Client: The target is a NUMOD4 domain-containing protein from Klebsiella oxytoca.

Target sequence: MTDEIWLEIEGFEGRYEISNFGRVRSVGRFVNMMRRNGIIGKKWKKEKILKTHTWGAPYPGIVLLSDDMKRHRKAIHQLVAKAFLPNPMGYLIVDHIDSNSHNARVDNLRWCTAGQNIEFAYQSGNRKLGKEHHFAKLPRNESGFCQKE

Starting nanobody: EVQLVESGGGLVQPGGSLRLSCAASGVTASNGLMGWFRQAPGKGREFVATHKDQGYGVRTNYADSVKGRFTISRDNAGNSVYLQMNSLRAEDTAVYYCLFFQRDPSDPGKVYSYWGQGTQVTVSS

Structure prediction before any mutation:
Amino acid sequence: MTDEIWLEIEGFEGRYEISNFGRVRSVGRFVNMMRRNGIIGKKWKKEKILKTHTWGAPYPGIVLLSDDMKRHRKAIHQLVAKAFLPNPMGYLIVDHIDSNSHNARVDNLRWCTAGQNIEFAYQSGNRKLGKEHHFAKLPRNESGFCQKE
Amino acid sequence: EVQLVESGGGLVQPGGSLRLSCAASGVTASNGLMGWFRQAPGKGREFVATHKDQGYGVRTNYADSVKGRFTISRDNAGNSVYLQMNSLRAEDTAVYYCLFFQRDPSDPGKVYSYWGQGTQVTVSS
Repeated sequence: MTDEIWLEIEGFEGRYEISNFGRVRSVGRFVNMMRRNGIIGKKWKKEKILKTHTWGAPYPGIVLLSDDMKRHRKAIHQLVAKAFLPNPMGYLIVDHIDSNSHNARVDNLRWCTAGQNIEFAYQSGNRKLGKEHHFAKLPRNESGFCQKE
Repeated sequence: EVQLVESGGGLVQPGGSLRLSCAASGVTASNGLMGWFRQAPGKGREFVATHKDQGYGVRTNYADSVKGRFTISRDNAGNSVYLQMNSLRAEDTAVYYCLFFQRDPSDPGKVYSYWGQGTQVTVSS
């Protein structure tokens, strides 16, 4: 049995964390507050478990705000796998072992190579610089097929 | 059997440095995540830093409150993890826990988490 463990979400450090149970929280932290006497004090901003939504997708997601106030839609199972599961082979797909796409617990997730559509989706959100903006071939001819049944 | 032993805690003045060590035994560590968490009195256990293989390299992540001051590293065998803590502040005072998180290589549906017993860090002011 594993306790709930909270890790930082890359790119959202100090604002959001993801758990091995597939929950997202805003981080508890002190924030500066101007007091009525003009002295700057600190107020504790309490952590909060955030709601997830599907928005028509087969799996739960969430919108996170970056420091520049941009909105970033994230799939919960992707956040869990990226935070908790090493991915030395650089696989792009996160598979649900029990085939229940609402079960984003880490023990139900694995990295895999199925499907070419992930390569396109991966590149749609990136920033390639100048002449370096070209698709590198991912190693897709290796073993390690994920179970699809 | 996995065991994690932390060391390197102690009392230090503000602005000082400490290096924490965590030795894991009973593991084949090649694909495990290792990291550090801390717990101050009256608070929950909070993330500090992690070290894991990701893609074609090592990924380290840090809590925002420690970025630029703390550095996580791991030995070549992957059985020990270290936390170099510089420019220490009173708010860094806590019990620091080492975490090892591993997917069972023979059963991908099983994951294990192991914690050390903790080492006290006190930054006196």

Consultant: All structures and effects on binding here are computed predictions, untested by experiment.

Client: Numbering each chain sequentially, what does F101E do to the nanobody?

Consultant: Phe101, in CDR3, rests against the target's Ile5, Phe84 and Val106. With glutamate there, the modelled interface deteriorates sharply, and the mutant has no reliable placement. Putting a charge where an aromatic ring covers a hydrophobic patch is probably costly.

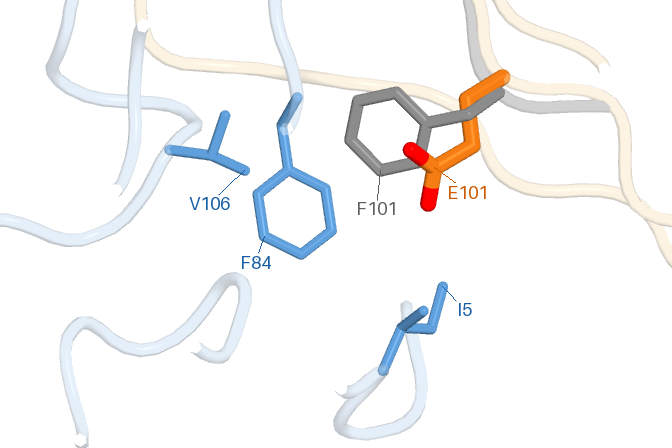
F101E is overlaid on the baseline pose, with the old side chain gray, the new one orange, and target Ile5, Phe84 and Val106 blue. Dashes in these pictures mark polar contacts in a single prediction; the description keeps to bonds found in a majority of the models.

Client: What about Y56R+V111I+S113T?

Consultant: In CDR2, Tyr56 grazes target Met89. In CDR3, Val111 lies against target Asp107, and Ser113 brushes target Thr2 and Ile5. The modelled interface deteriorates severely, leaving no dependable contacts to show which replacement is responsible.

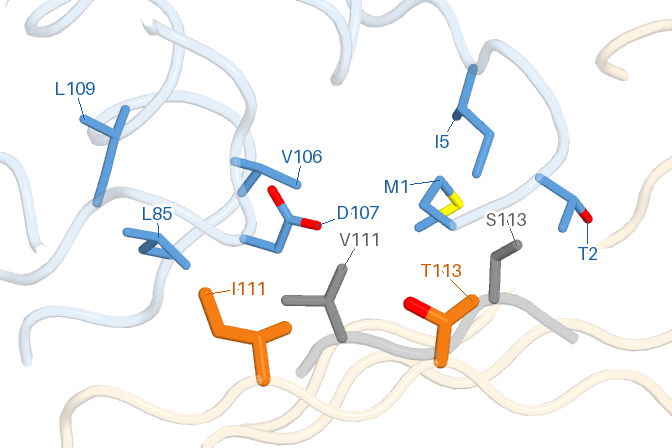
V111I and S113T are shown with target residues including Thr2, Ile5, Val106 and Asp107.

Client: And Y56N+G109N?

Consultant: Tyr56 has its light contact with target Met89, while CDR3's Gly109 skims target Ile97 and Asp107. Again the modelled interface deteriorates greatly, and the pose is uncertain. The loop may need glycine's small size or flexibility, but neither replacement is isolated.

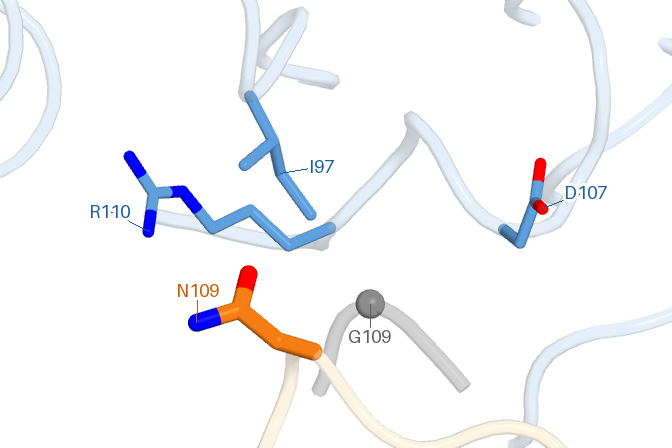
G109N appears beside target Ile97, Asp107 and Arg110.

Client: How does N31G+Y56F fare?

Consultant: Asn31, in CDR1, just reaches target Pro86 and Pro88, as Tyr56 does target Met89. The modelled interface is essentially unchanged, so the baseline stays. Gly31 still brushes Pro86, Phe56 has no lasting contact, and binder Lys52 gains a hydrogen bond to the backbone of target Ala83. Neither the asparagine side chain nor the tyrosine hydroxyl seems essential.

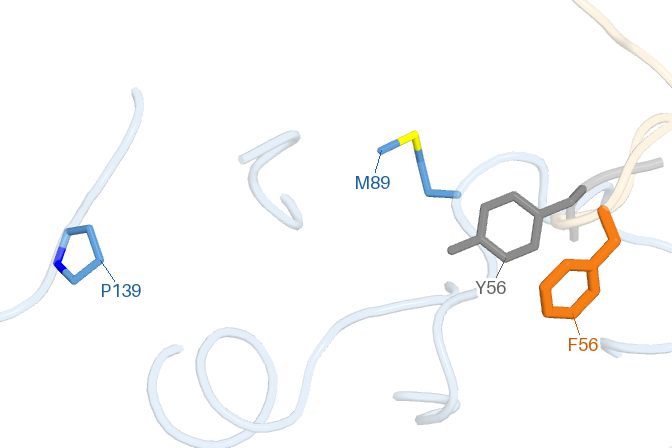
Y56F is drawn with target Met89 and Pro139.

Client: What happens with D53R+Q102V?

Consultant: Asp53, in CDR2, makes a backbone-to-backbone hydrogen bond with target Asn87; Gln102, in CDR3, has no consistent target partner. The modelled interface improves, and this mutant becomes the baseline. Arg53 keeps the backbone bond, and Val102 stays unengaged. Elsewhere, binder Lys52 now lies against target Leu85 and Pro86, and binder Arg103 hydrogen-bonds to the backbone of target Val106. The benefit may come from repositioning these neighbours, through either replacement or both.

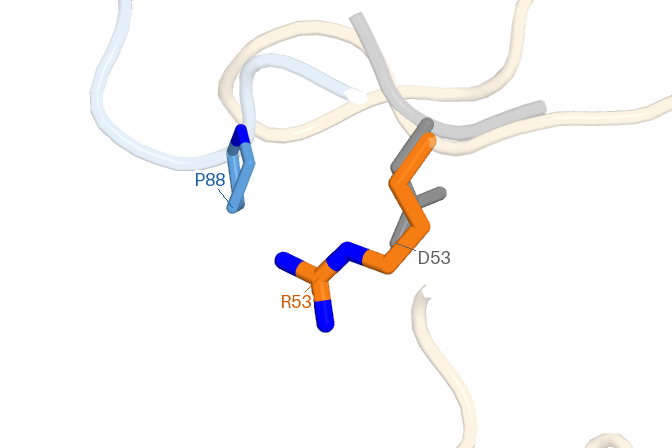
D53R is shown near target Pro88.

Client: From that baseline, what does L33Y+P108I+Y112W do?

Consultant: Leu33, in CDR1, sits against target Phe84. In CDR3, Pro108 grazes target Ile97 and Asp107, and Tyr112 grazes target Thr2. The modelled interface deteriorates drastically, with no credible pose. Tyrosine might crowd Phe84, although losing proline's rigidity or adding tryptophan's bulk could also disturb CDR3.

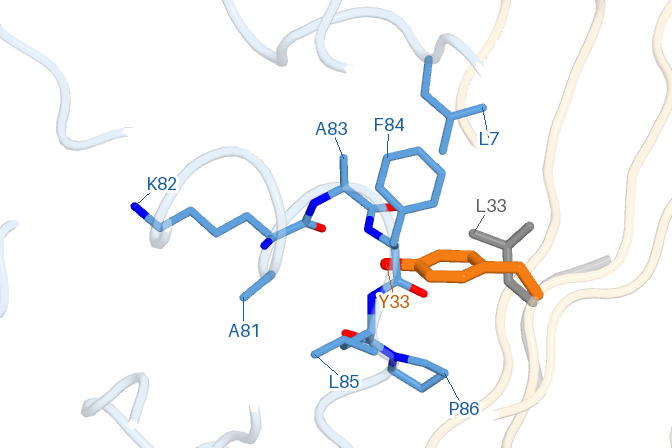
L33Y is overlaid on the baseline pose among target Leu7 and Ala81 through Pro86.

Client: And L33E+L99Y+F101Y?

Consultant: Leu33 meets target Phe84, CDR3's Leu99 meets target Ile5, and Phe101 touches both of those plus target Val106. This mutant's modelled interface deteriorates severely, and its placement is unresolved. A charge and larger, more polar rings plausibly suit this hydrophobic cluster poorly, though their effects cannot be separated.

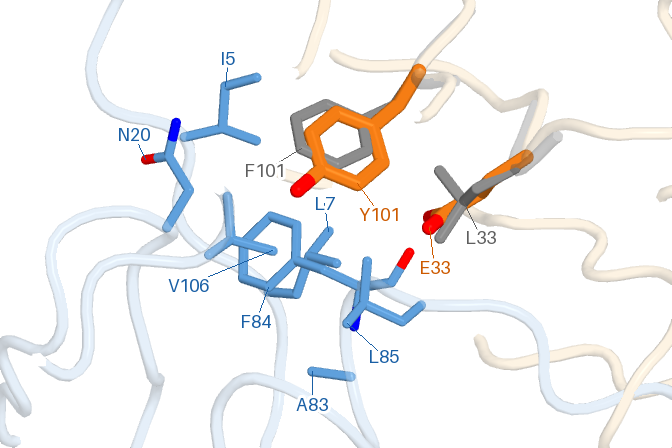
F101Y and L33E are overlaid on the baseline pose near target residues including Ile5, Leu7, Phe84 and Val106.

Client: What comes of F101L+V111I+S113D?

Consultant: Phe101 covers that same patch, Val111 contacts target Asp107, and Ser113 skims target Thr2, Asp3 and Ile5. A large deterioration of the modelled interface follows, without a trustworthy pose. Leucine may underfill the ring's space, or the new aspartate may be repelled by target Asp3.

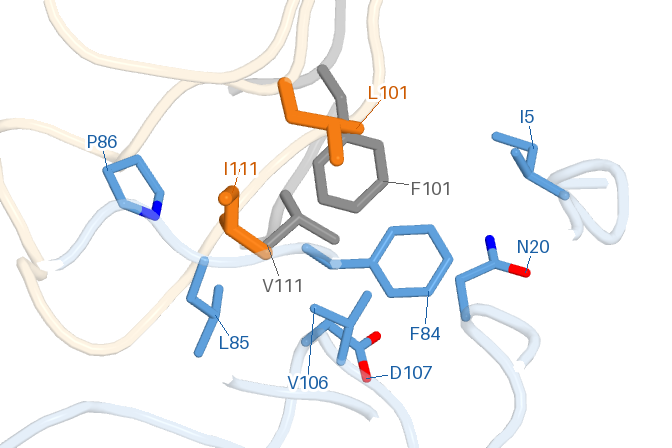
V111I and F101L appear with target residues including Ile5, Phe84, Val106 and Asp107.

Client: How about N31Y+G32S?

Consultant: Both CDR1 residues lightly touch target Pro86, and Asn31 also reaches target Pro88. The modelled interface deteriorates sharply, and no clear arrangement emerges. Such faint contacts don't explain this, though added bulk or a changed loop shape might.

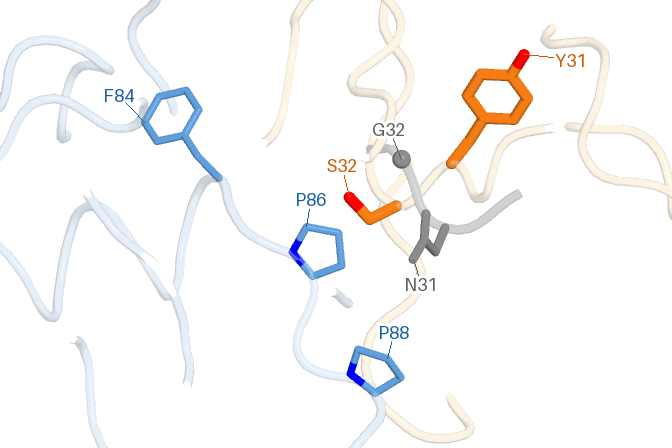
G32S and N31Y are drawn with target Phe84, Pro86 and Pro88.

Client: What does Q54E+G55A+Y56G do?

Consultant: In CDR2, Gln54 brushes target Asn87, Gly55 bonds to it backbone to backbone, and Tyr56 now grazes target Pro88. Here the modelled interface improves, and all three replacements join the baseline. Glu54 lightly touches Asn87 and Pro88, Ala55 retains the hydrogen bond, and Gly56 makes no persistent contact. The contacts change too little to explain the gain; perhaps moving the glycine lets the loop turn more comfortably.

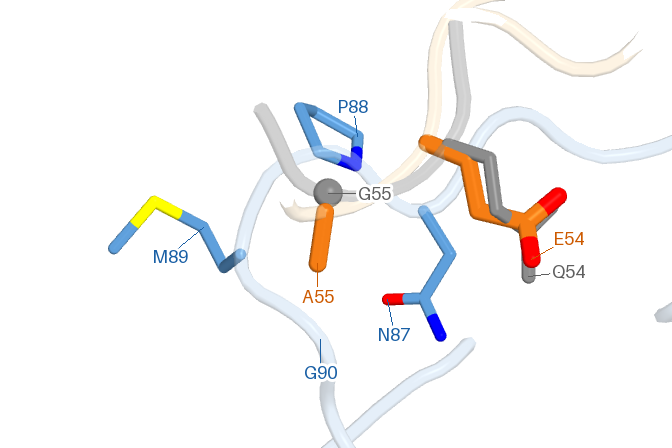
G55A and Q54E are shown alongside target Asn87, Pro88, Met89 and Gly90.

Client: And V111I alone?

Consultant: Val111 rests against target Asp107. With isoleucine, the modelled interface improves, and the replacement is carried forward. Ile111 contacts target Val106 as well as Asp107, although binder Lys52 loses its packing against target Ala83. The extra carbon probably extends hydrophobic contact. This suggests that the earlier mutants containing V111I suffer from their other replacements, though their baselines differ.

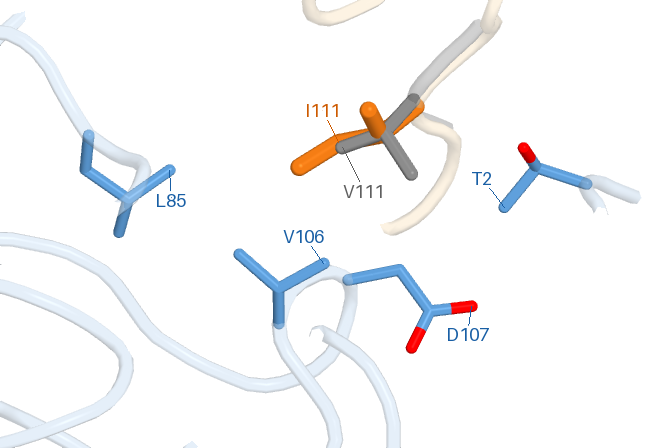
V111I appears with target Thr2, Leu85, Val106 and Asp107.

Client: What about N31L+S106N+S113T?

Consultant: Asn31 skims target Pro86, CDR3's Ser106 has no regular target partner, and Ser113 hydrogen-bonds to target Thr2 in this baseline. The modelled interface deteriorates. Leu31 and Asn106 make no stable contact, and Thr113 only grazes target Thr2 and Ile5. The lost hydrogen bond is a plausible cause, since threonine's methyl could misalign its hydroxyl, but the other replacements may contribute.

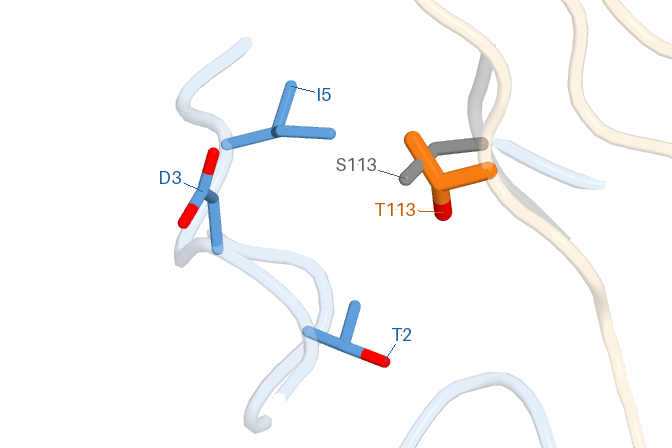
S113T is drawn beside target Thr2, Asp3 and Ile5.

Client: How does T50W+K52T+R59K turn out?

Consultant: All lie in CDR2. Thr50 contacts target Leu7, and Arg59 forms a salt bridge with target Glu10. Lys52 runs along target Phe84, Leu85 and Pro86 and hydrogen-bonds to the backbone of target Lys82. The modelled interface deteriorates greatly, with no convincing placement. Tryptophan may be too large, threonine too short, or lysine an imperfect match for arginine's geometry.

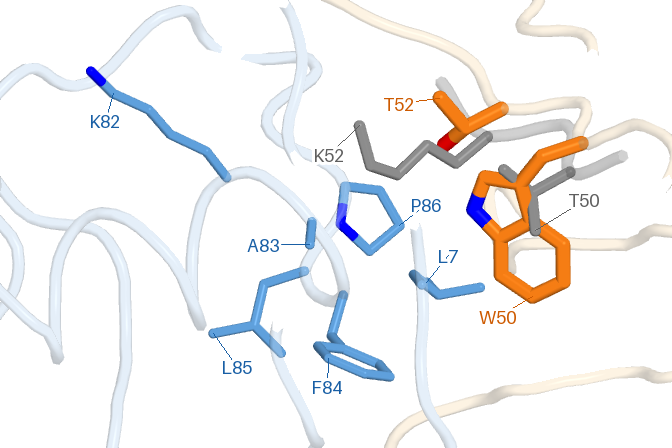
K52T and T50W are shown with target Leu7 and Lys82 through Pro86.

Client: And R59H+G109H+I111K?

Consultant: Arg59 pairs with target Glu10, Gly109 brushes target Asp107, and Ile111 lies against target Val106 and Asp107. The modelled interface deteriorates severely, and the pose becomes unreliable. Histidine, shorter and mostly neutral, probably cannot sustain the salt bridge, while bulk at 109 or charge at 111 could also interfere.

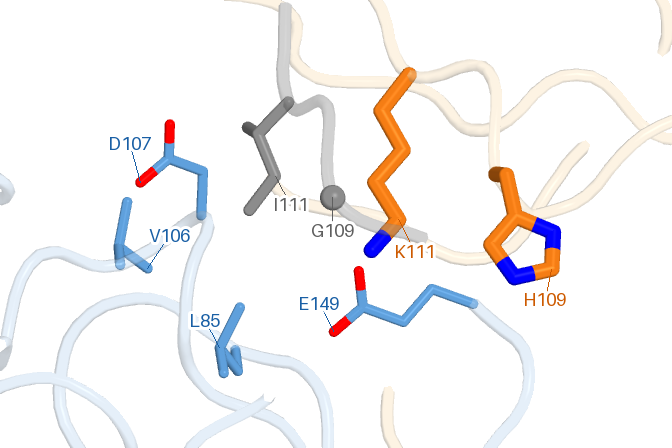
I111K and G109H are overlaid on the baseline pose with target Leu85, Val106, Asp107 and Glu149.

Client: What does S113D do alone?

Consultant: Ser113 hydrogen-bonds to target Thr2. With this single replacement the modelled interface deteriorates drastically, leaving no dependable pose. Aspartate lacks serine's hydrogen-bond donor and would bring negative charge near target Asp3 and hydrophobic Ile5, which likely explains the poor fit. It also means that F101L cannot be blamed for the earlier mutant containing both.

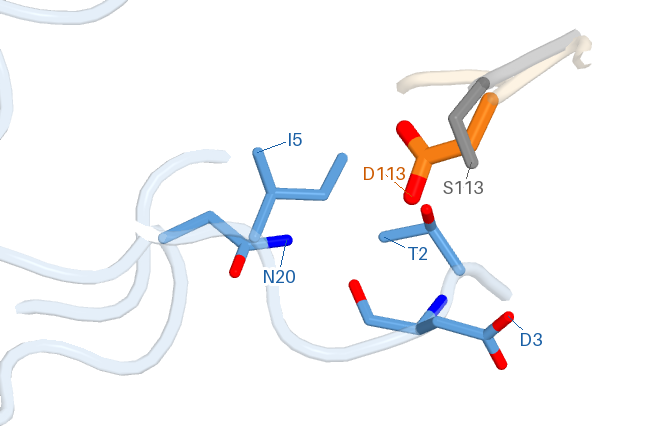
S113D is overlaid on the baseline pose near target Thr2, Asp3, Ile5 and Asn20.

Client: And E54G+A55G+S113D?

Consultant: Glu54 grazes target Asn87 and Pro88, Ala55 bonds to the Asn87 backbone, and Ser113 bonds to target Thr2. The modelled interface again deteriorates sharply, and the placement is uncertain. S113D alone does as much, so the effect of the glycines is unknown.

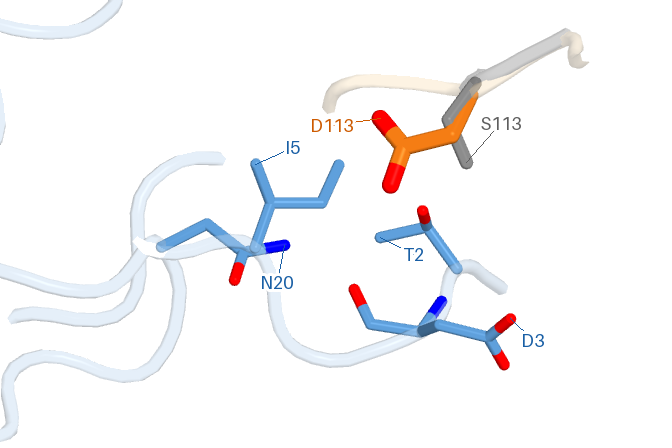
S113D appears with target Thr2, Asp3, Ile5 and Asn20.

Client: Which design is best overall?

Consultant: It is the baseline carrying D53R+Q54E+G55A+Y56G+Q102V+V111I. Its modelled interface improves greatly over the start and is predicted with confidence.

Final sequence: EVQLVESGGGLVQPGGSLRLSCAASGVTASNGLMGWFRQAPGKGREFVATHKREAGGVRTNYADSVKGRFTISRDNAGNSVYLQMNSLRAEDTAVYYCLFFVRDPSDPGKIYSYWGQGTQVTVSS

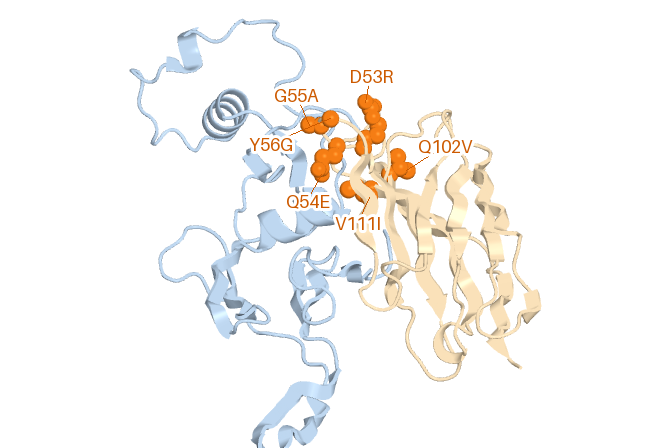
The final complex shows the target pale blue and the binder pale orange, with side chains that differ from the start as orange spheres.

Client: So what does this target want from a binder?

Consultant: The predictions favor hydrophobic cover for target Ile5, Phe84 and Val106, supplied by binder Leu33, Leu99, Phe101 and Ile111. Isoleucine over valine at 111 is the only gain traced to a single replacement. The binder's framework aromatics Phe37, Phe47 and Trp115, together with Thr50, add packing around target Ile5 and Leu7.

Around that core, they favor a CDR2 whose backbone at 53 and 55 pairs with target Asn87, and a long Lys52 reaching the backbone of target Lys82. Positive binder side chains, Arg59 and Lys67, pair with target Glu10 and Glu13 respectively. In CDR3, Arg103 bonds to the backbone of target Leu109, and the small, neutral Ser113 bonds to target Thr2.

The predictions argue most clearly against negative charge at binder positions 101 and 113. More tentatively, because those replacements come in combinations, they disfavor extra bulk at 33, 50 and 99, charge at 33 and 111, and giving up Gly32, Lys52, Arg59 or Gly109.